# Designing a minibinder against HypA

This site on the hydrogenase nickel incorporation protein HypA, from the Cyanobacteriota/Melainabacteria group, poses a mixed chemical problem. Its helices present leucines, alanines and a tyrosine among acidic and basic side chains, so a binder has to cover nonpolar surface while leaving charges paired or solvated.

Target sequence: MHGLKLVADVLREVLARCEGRRVEAVRLKVGENCHARPHDIEYLFREAARGTKAEAARLEIDSTSGEELVLESIRVE

Starting 69-residue helical minibinder: MSRRERGQYYRAQILIDAIRDYLLAAGDEAAEEIADRLERRVDRARSPEERERVLEELVGALRRVVRRQ

Structure prediction before any mutation:
């Protein structure tokens, strides 16, 4: 199956790392062969994050080799 | 079909697939039945306005599934 289920794992990890602070930015690496397209990932993340500390976070997506979606870093206030 | 309506069906597909995937990962045996039911709700919408309300319900369902795990 495609990488769409990984958005939930990413969000869960973001919320764990932020320790209750507001998240300003989330940086993801998305594999060039990842079946989930960047704009689908952005849509799902934005919708799933509403009402959380990550709701207003800027999502920064970098291309990489491979098939995976990886949480690279977050920035909190 | 209008561009607005095509976009609505595309968003519905993404949301329902994500809901199904999360339910399957959680071991929910009803995942496919739930996904089929949600697809039928989208198909039964009679206007773009009604379909947008269904999409909002799908977003709510996604949030509940993601956050309860």
């Amino acid at each position: 199956m495609h990488g769409l289920k990984l958005v939930a794992d990413v969000l869960r990890e973001v919320l764990a790392r932020c320790e209750g602070r507001r998240v300003e930015a989330v940086r993801l690496k998305v594999g060039e062969n990842c079946h989930a397209r960047p704009h689908d990932i952005e849509y799902l993340f934005r919708e799933a994050a509403r009402g959380t500390k990550a709701e207003a976070a800027r999502l920064e997506i970098d291309s990489t080799s491979g098939e995976e979606l990886v949480l690279e870093s977050i920035r909190v206030e | 079909m209008s561009r607005r309506e095509r976009g609505q069906y595309y968003r519905a597909q993404i949301l329902i697939d994500a809901i199904r995937d999360y339910l399957l990962a959680a071991g929910d045996e009803a995942a496919e039945e739930i996904a089929d039911r949600l697809e039928r709700r989208v198909d039964r919408a009679r206007s773009p306005e009604e379909r947008e309300r269904v999409l909002e319900e799908l977003v709510g369902a996604l949030r509940r599934v993601v956050r309860r795990q």

Every structure and outcome here is computed, and none is measured. Each mutant is built on the running best and compared with it.

## Y10Q and R63G

The Y10Q/R63G mutant, set against the starting design, is a weaker predicted binder. Binder Tyr10, on helix 1, originally hydrogen-bonds to target Arg37, His39 and Asp40. Binder Arg63, on helix 3, forms a salt bridge and a backbone hydrogen bond with target Glu47 and lies against Ala48 and Arg50. Glycine cannot supply these side-chain contacts, but the mutant has no reliable pose and either replacement could be responsible.

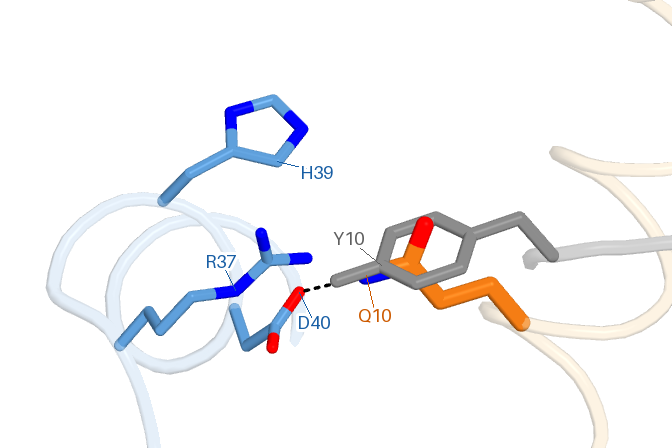
Y10Q, with the old side chain gray, the new one orange, and target Arg37, His39 and Asp40 blue. In every panel, a dashed line is a polar contact in that particular model; some don't hold up in repeat predictions, and the text doesn't count them.

## Y10R and A18E

Predicted binding under Y10R and A18E is greatly impaired. Binder Ala18, on helix 1, rests on target Leu44, where a carboxylate may be costly to bury. Arginine at position 10 might also repel target Arg37. With no dependable pose, both ideas remain inferences.

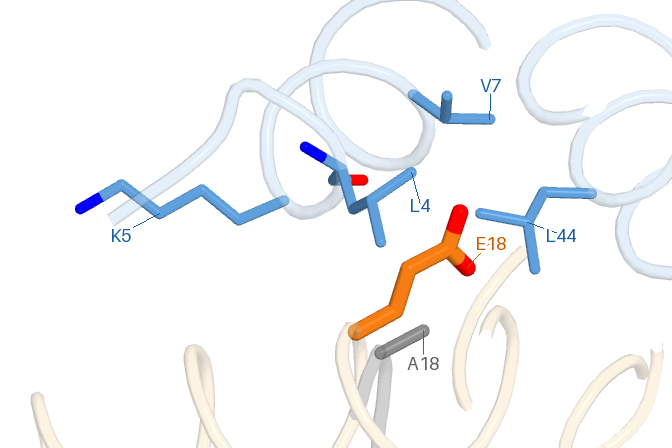
A18E overlaid on the earlier pose, near target Leu4, Lys5, Val7 and Leu44.

## Y10L and D17Q

For Y10L with D17Q, the computed call is worse. Leucine cannot make the hydrogen bonds of binder Tyr10, while binder Asp17 has no stable target contact to lose. The mutant cannot be placed confidently, leaving the cause open.

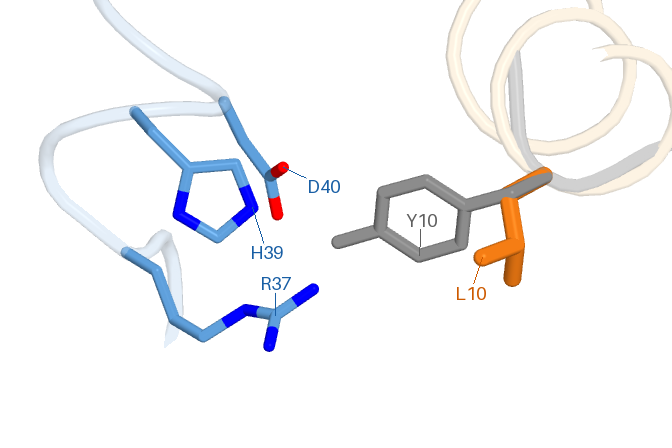
Y10L overlaid on the earlier pose, near target Arg37, His39 and Asp40.

## Y10W

The Y10W mutant, set against the running best, is predicted to be a roughly equivalent binder. Tryptophan gives up the tyrosine's hydrogen bonds and finds no lasting partner, while binder Arg11 gains a hydrogen bond to target Tyr43. Perhaps this compensates, or perhaps the original bonds contribute little.

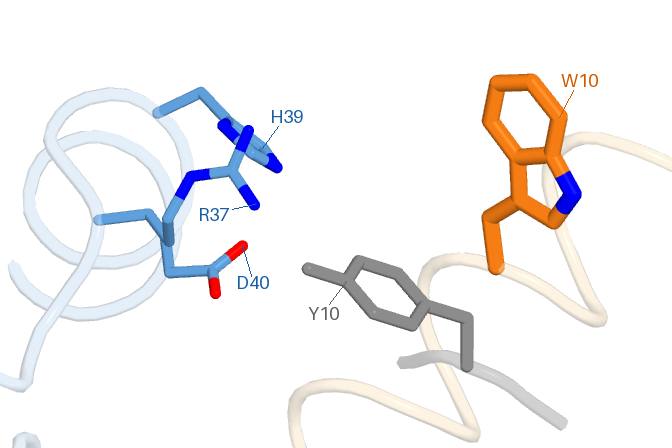
Y10W beside target Arg37, His39 and Asp40.

## V59Y and R63Y

Modelled binding under V59Y and R63Y is severely impaired. Binder Val59 and Arg63 both meet target Glu47 from helix 3, and no convincing pose survives their replacement. The tyrosines remove the salt bridge's positive charge and may crowd this patch.

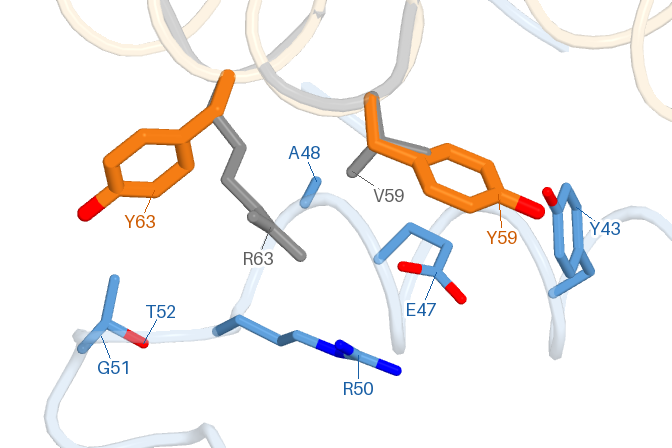
V59Y and R63Y overlaid on the earlier pose, near target Tyr43, Glu47, Ala48 and Arg50.

## Y10E

For Y10E, the computed call is better. Binder Glu10 keeps none of the tyrosine's hydrogen bonds and makes no persistent contact, and binder Val66 loses its backbone hydrogen bond to target Arg12. The contacts do not explain the gain, although they suggest that the Tyr10 bonds are dispensable. Y10E is carried forward.

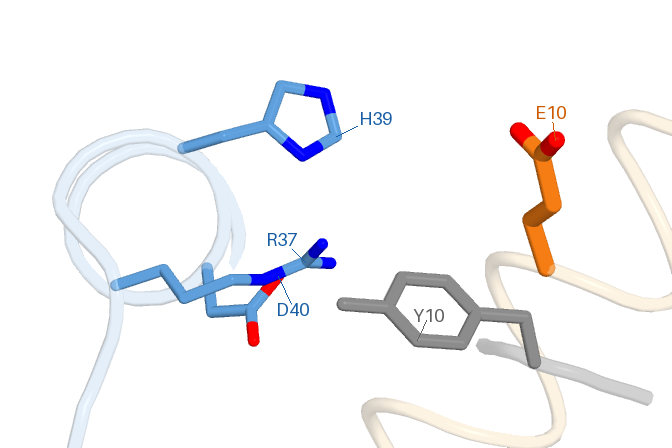
Y10E beside target Arg37, His39 and Asp40.

## Y9L and V66L

The Y9L/V66L mutant is a weaker predicted binder than the running best. Binder Val66, on helix 3, sits against target Leu4, Ala8 and Ala48, whereas leucine keeps only Ala8. The binder also loses the Arg63 salt bridge and the packing of Val59 and Leu62 against target Glu47 and Leu44, respectively. Position 9 has no regular contact either way, so a poor fit of the larger Leu66 is plausible, though unproven.

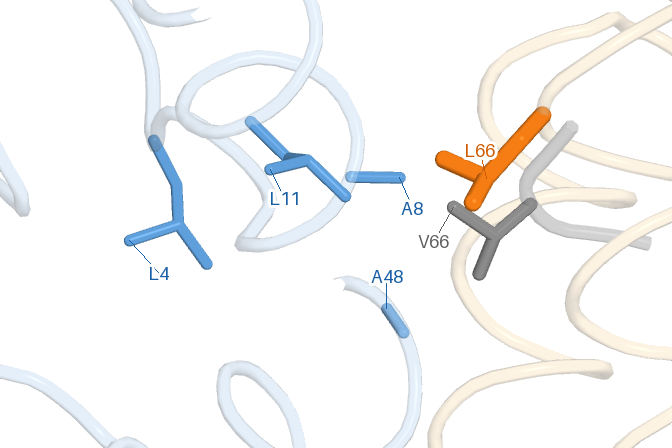
V66L among target Leu4, Ala8, Leu11 and Ala48.

## A18G and Y22F

Predicted binding under A18G and Y22F is impaired. Binder Ala18 contacts target Leu4 and Leu44, while glycine only grazes Leu44. The pose shifts: the ring at position 22 on helix 1 leaves target Leu4 for Ala8, Leu11 and Ala48. Binder Leu62 and Val66 also lose Leu4, which may outweigh Leu62's new contacts with target Glu47 and Ala48.

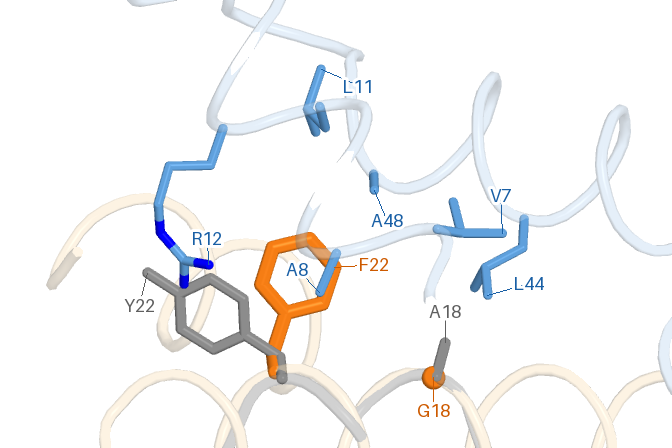
A18G and Y22F, with the old binder overlaid on the new pose, near target Ala8, Leu11, Leu44 and Ala48.

## Y22F and V59G

For Y22F with V59G, the computed call is far better. Binder Phe22 keeps the tyrosine's contact with target Leu4 and adds Lys5. Gly59 largely lets go of target Glu47, but binder Leu15 now reaches it. Binder Leu62 and Arg63 gain packing against target Ala48, while Leu62 leaves Leu44. Removing the valine may let the helices settle more snugly, though neither replacement is tested alone. Both are carried forward.

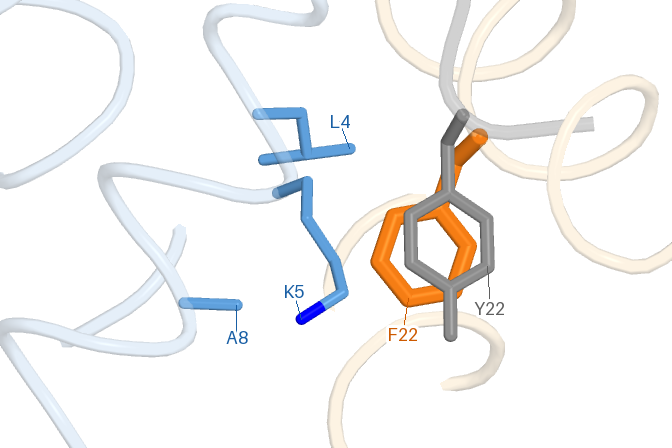
Y22F beside target Leu4, Lys5 and Ala8.

## A18Q and Q69D

The A18Q/Q69D mutant is expected to bind about as well as the running best. Binder Gln18 retains alanine's contacts with target Leu4 and Leu44 and adds a hydrogen bond to the Leu4 backbone. Possibly offsetting this, binder Ile14 loses target Leu44 and binder Leu15 loses Glu47. Terminal position 69 stays unengaged, and neither replacement is kept.

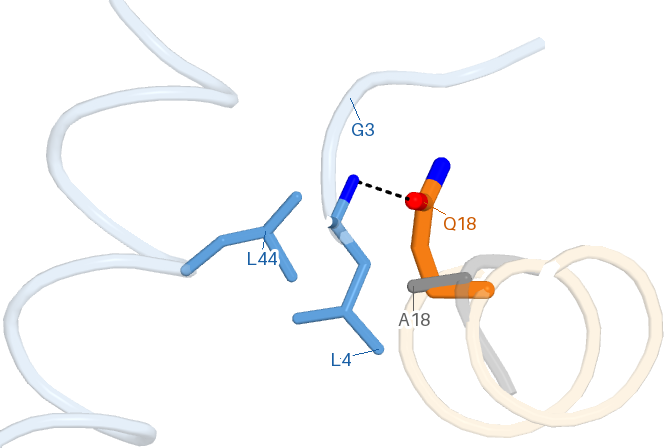
A18Q beside target Gly3, Leu4 and Leu44.

## A25E and A26V

Modelled binding under A25E and A26V is improved. On helix 1, binder Ala25 hardly reaches target His2, whereas the longer glutamate hydrogen-bonds to it and lies against both His2 and Lys5. An acid plausibly suits this basic corner. Position 26 has no consistent contact before or after, though an indirect contribution is possible. Both replacements join the running best.

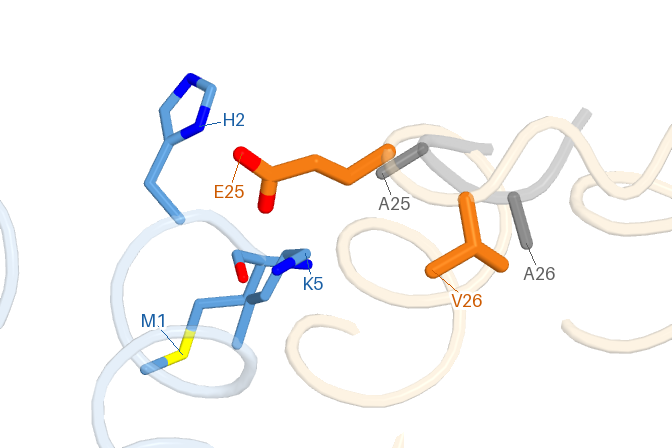
A25E and A26V near target Met1, His2 and Lys5.

## I14M and R20N

For I14M with R20N, the computed call is far worse. Binder Ile14, on helix 1, fits against target Asp40, Tyr43 and Leu44, and flexible methionine may fill that space less well than a branched side chain. Binder Arg20 has no firm target contact, but asparagine could weaken the helix. The mutant yields no trustworthy pose.

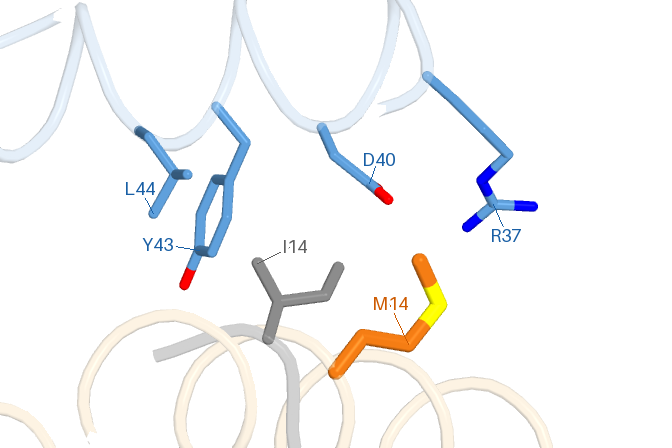
I14M overlaid on the earlier pose, near target Arg37, Asp40, Tyr43 and Leu44.

## A18G

The A18G mutant, set against the running best, is a stronger predicted binder. Alanine's packing against target Leu4 and Leu44 dwindles to a light touch on Leu4, so the contacts do not account for the gain. The same replacement fares worse when paired with Y22F in an earlier design, suggesting that its effect depends on the surrounding sequence. A18G is carried forward.

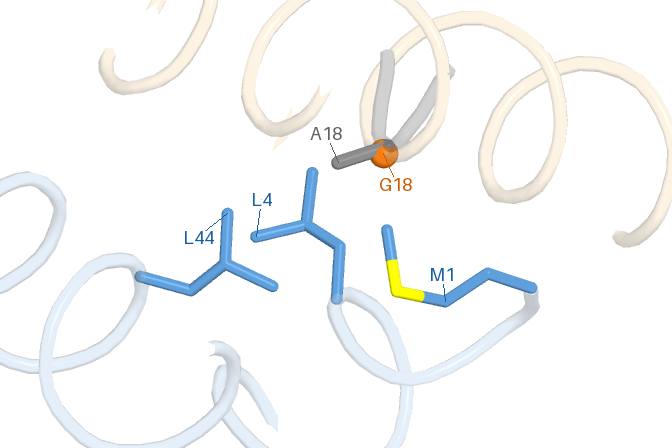
A18G beside target Met1, Leu4 and Leu44.

## L62A

Predicted binding under L62A is essentially preserved. Binder Leu62, on helix 3, spans target Leu4, Glu47 and Ala48, while alanine merely brushes Leu4. A well-connected side chain can apparently contribute little net benefit. The running best keeps leucine.

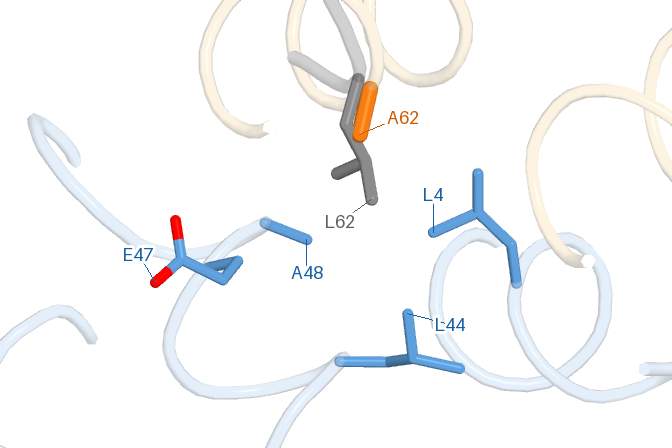
L62A among target Leu4, Leu44, Glu47 and Ala48.

## R11G and R63H

For R11G with R63H, the computed call is far worse. Binder Arg11 leans on target Tyr43, and glycine removes that side chain and may loosen helix 1. Histidine, shorter and mostly neutral, is unlikely to reproduce Arg63's salt bridge to target Glu47. No reliable pose emerges, and the effects cannot be separated.

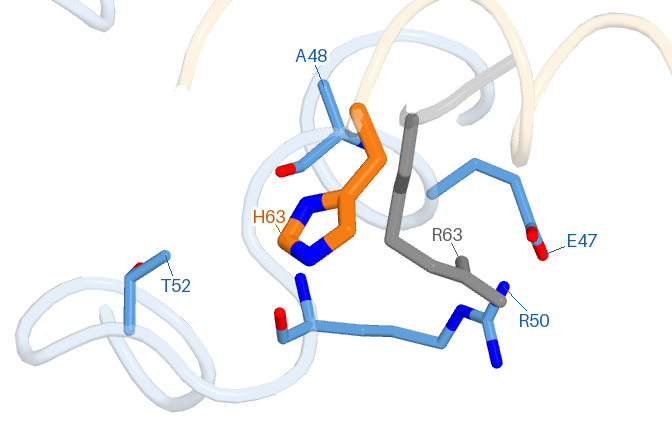
R63H overlaid on the earlier pose, near target Glu47, Ala48, Arg50 and Thr52.

## L38H

The L38H mutant is predicted to be about equivalent to the running best. Position 38 lies on binder helix 2, where neither side chain holds a target contact, consistent with the neutral result. The replacement is not retained.

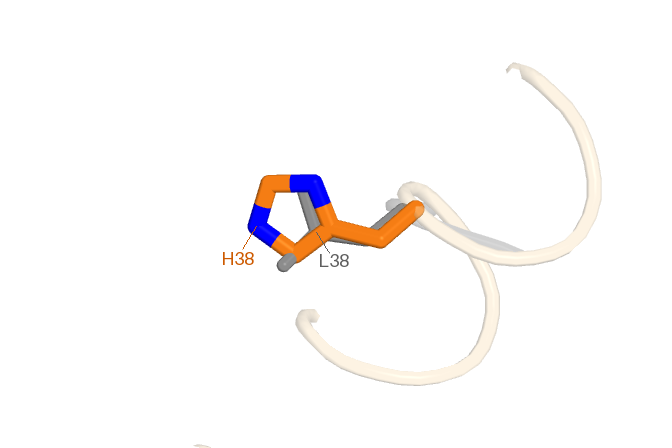
L38H, with no target residue close enough to draw.

## F22Y and E50S

Modelled binding under F22Y and E50S is about the same. Either ring at binder position 22 rests on target Leu4 and Lys5, and binder position 50, on helix 3, stays unengaged. The hydroxyl seems unimportant here, which hints that V59G matters in the earlier paired gain. The running best is unchanged.

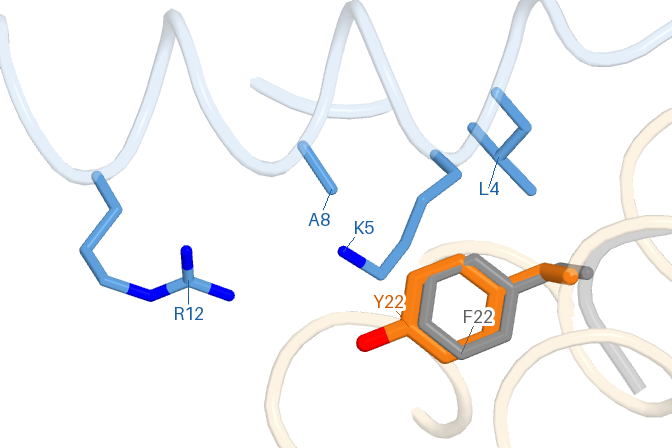
F22Y beside target Leu4, Lys5, Ala8 and Arg12.

## G18F and E56P

For G18F with E56P, the computed call is far worse. Where binder Gly18 skims target Leu4, phenylalanine contacts Leu4, Val7, Ala8 and Leu44. Proline removes binder Glu56's salt bridge to target Arg50 and may distort helix 3. The added packing may fail to compensate, or the ring may itself be too bulky.

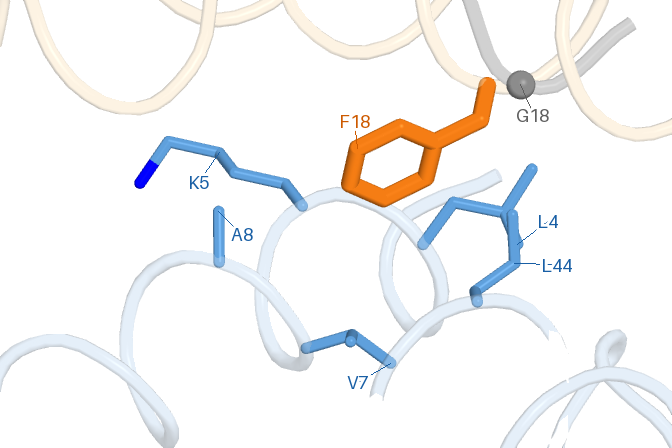
G18F among target Leu4, Val7, Ala8 and Leu44.

## E56R

The E56R mutant, set against the running best, is a far weaker predicted binder. It puts a positive charge in place of the acid paired with target Arg50, and its pose is uncertain. Exchanging attraction for repulsion is the likely cause.

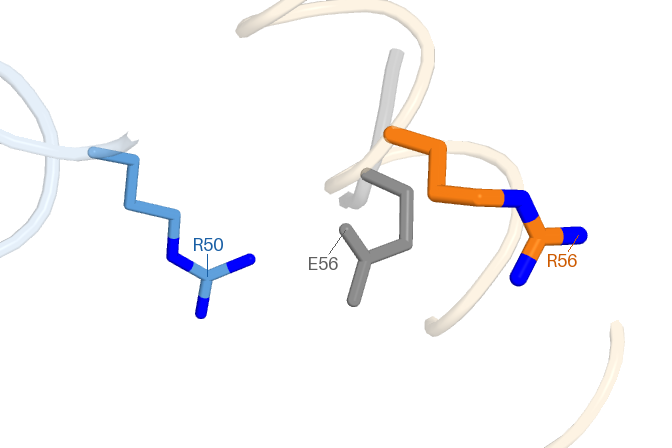
E56R overlaid on the earlier pose, near target Arg50.

## The final design

The overall best carries Y10E, A18G, Y22F, A25E, A26V and V59G. It has a confidently modelled interface and is predicted to bind far better than the start.

Final sequence: MSRRERGQYERAQILIDGIRDFLLEVGDEAAEEIADRLERRVDRARSPEERERVLEELGGALRRVVRRQ

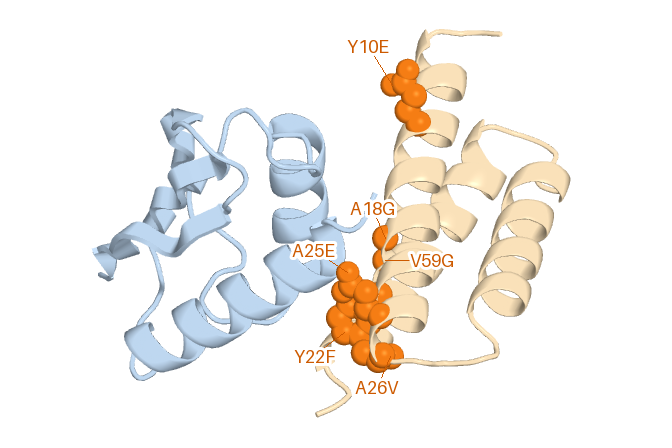
The final complex, with the target pale blue, the binder pale orange and side chains that differ from the start as orange spheres.

## What HypA wants from a binder

The predictions favor nonpolar packing from helices 1 and 3. Binder Ile14 and Leu15, helped by Arg11, cover the region around target Tyr43 and Leu44. An aromatic ring at binder position 22 and a compact valine at 66 meet target Leu4, while position 62 tolerates leucine or alanine.

Around this patch they favor complementary charges: binder Glu56 with target Arg50, binder Arg63 with target Glu47, and probably binder Glu25 near target Lys5. Binder Asp21 and Arg67 hydrogen-bond to the target backbone but are untested. Glutamate is preferred at binder position 10 despite lacking a steady partner, and glycines at 18 and 59 suit the final sequence.

The clearest thing to avoid is charge reversal at binder position 56. Replacing Arg63 or Ile14, enlarging residue 59 or 66, and putting proline in helix 3 also accompany weaker predicted binding, although that evidence comes only from paired replacements.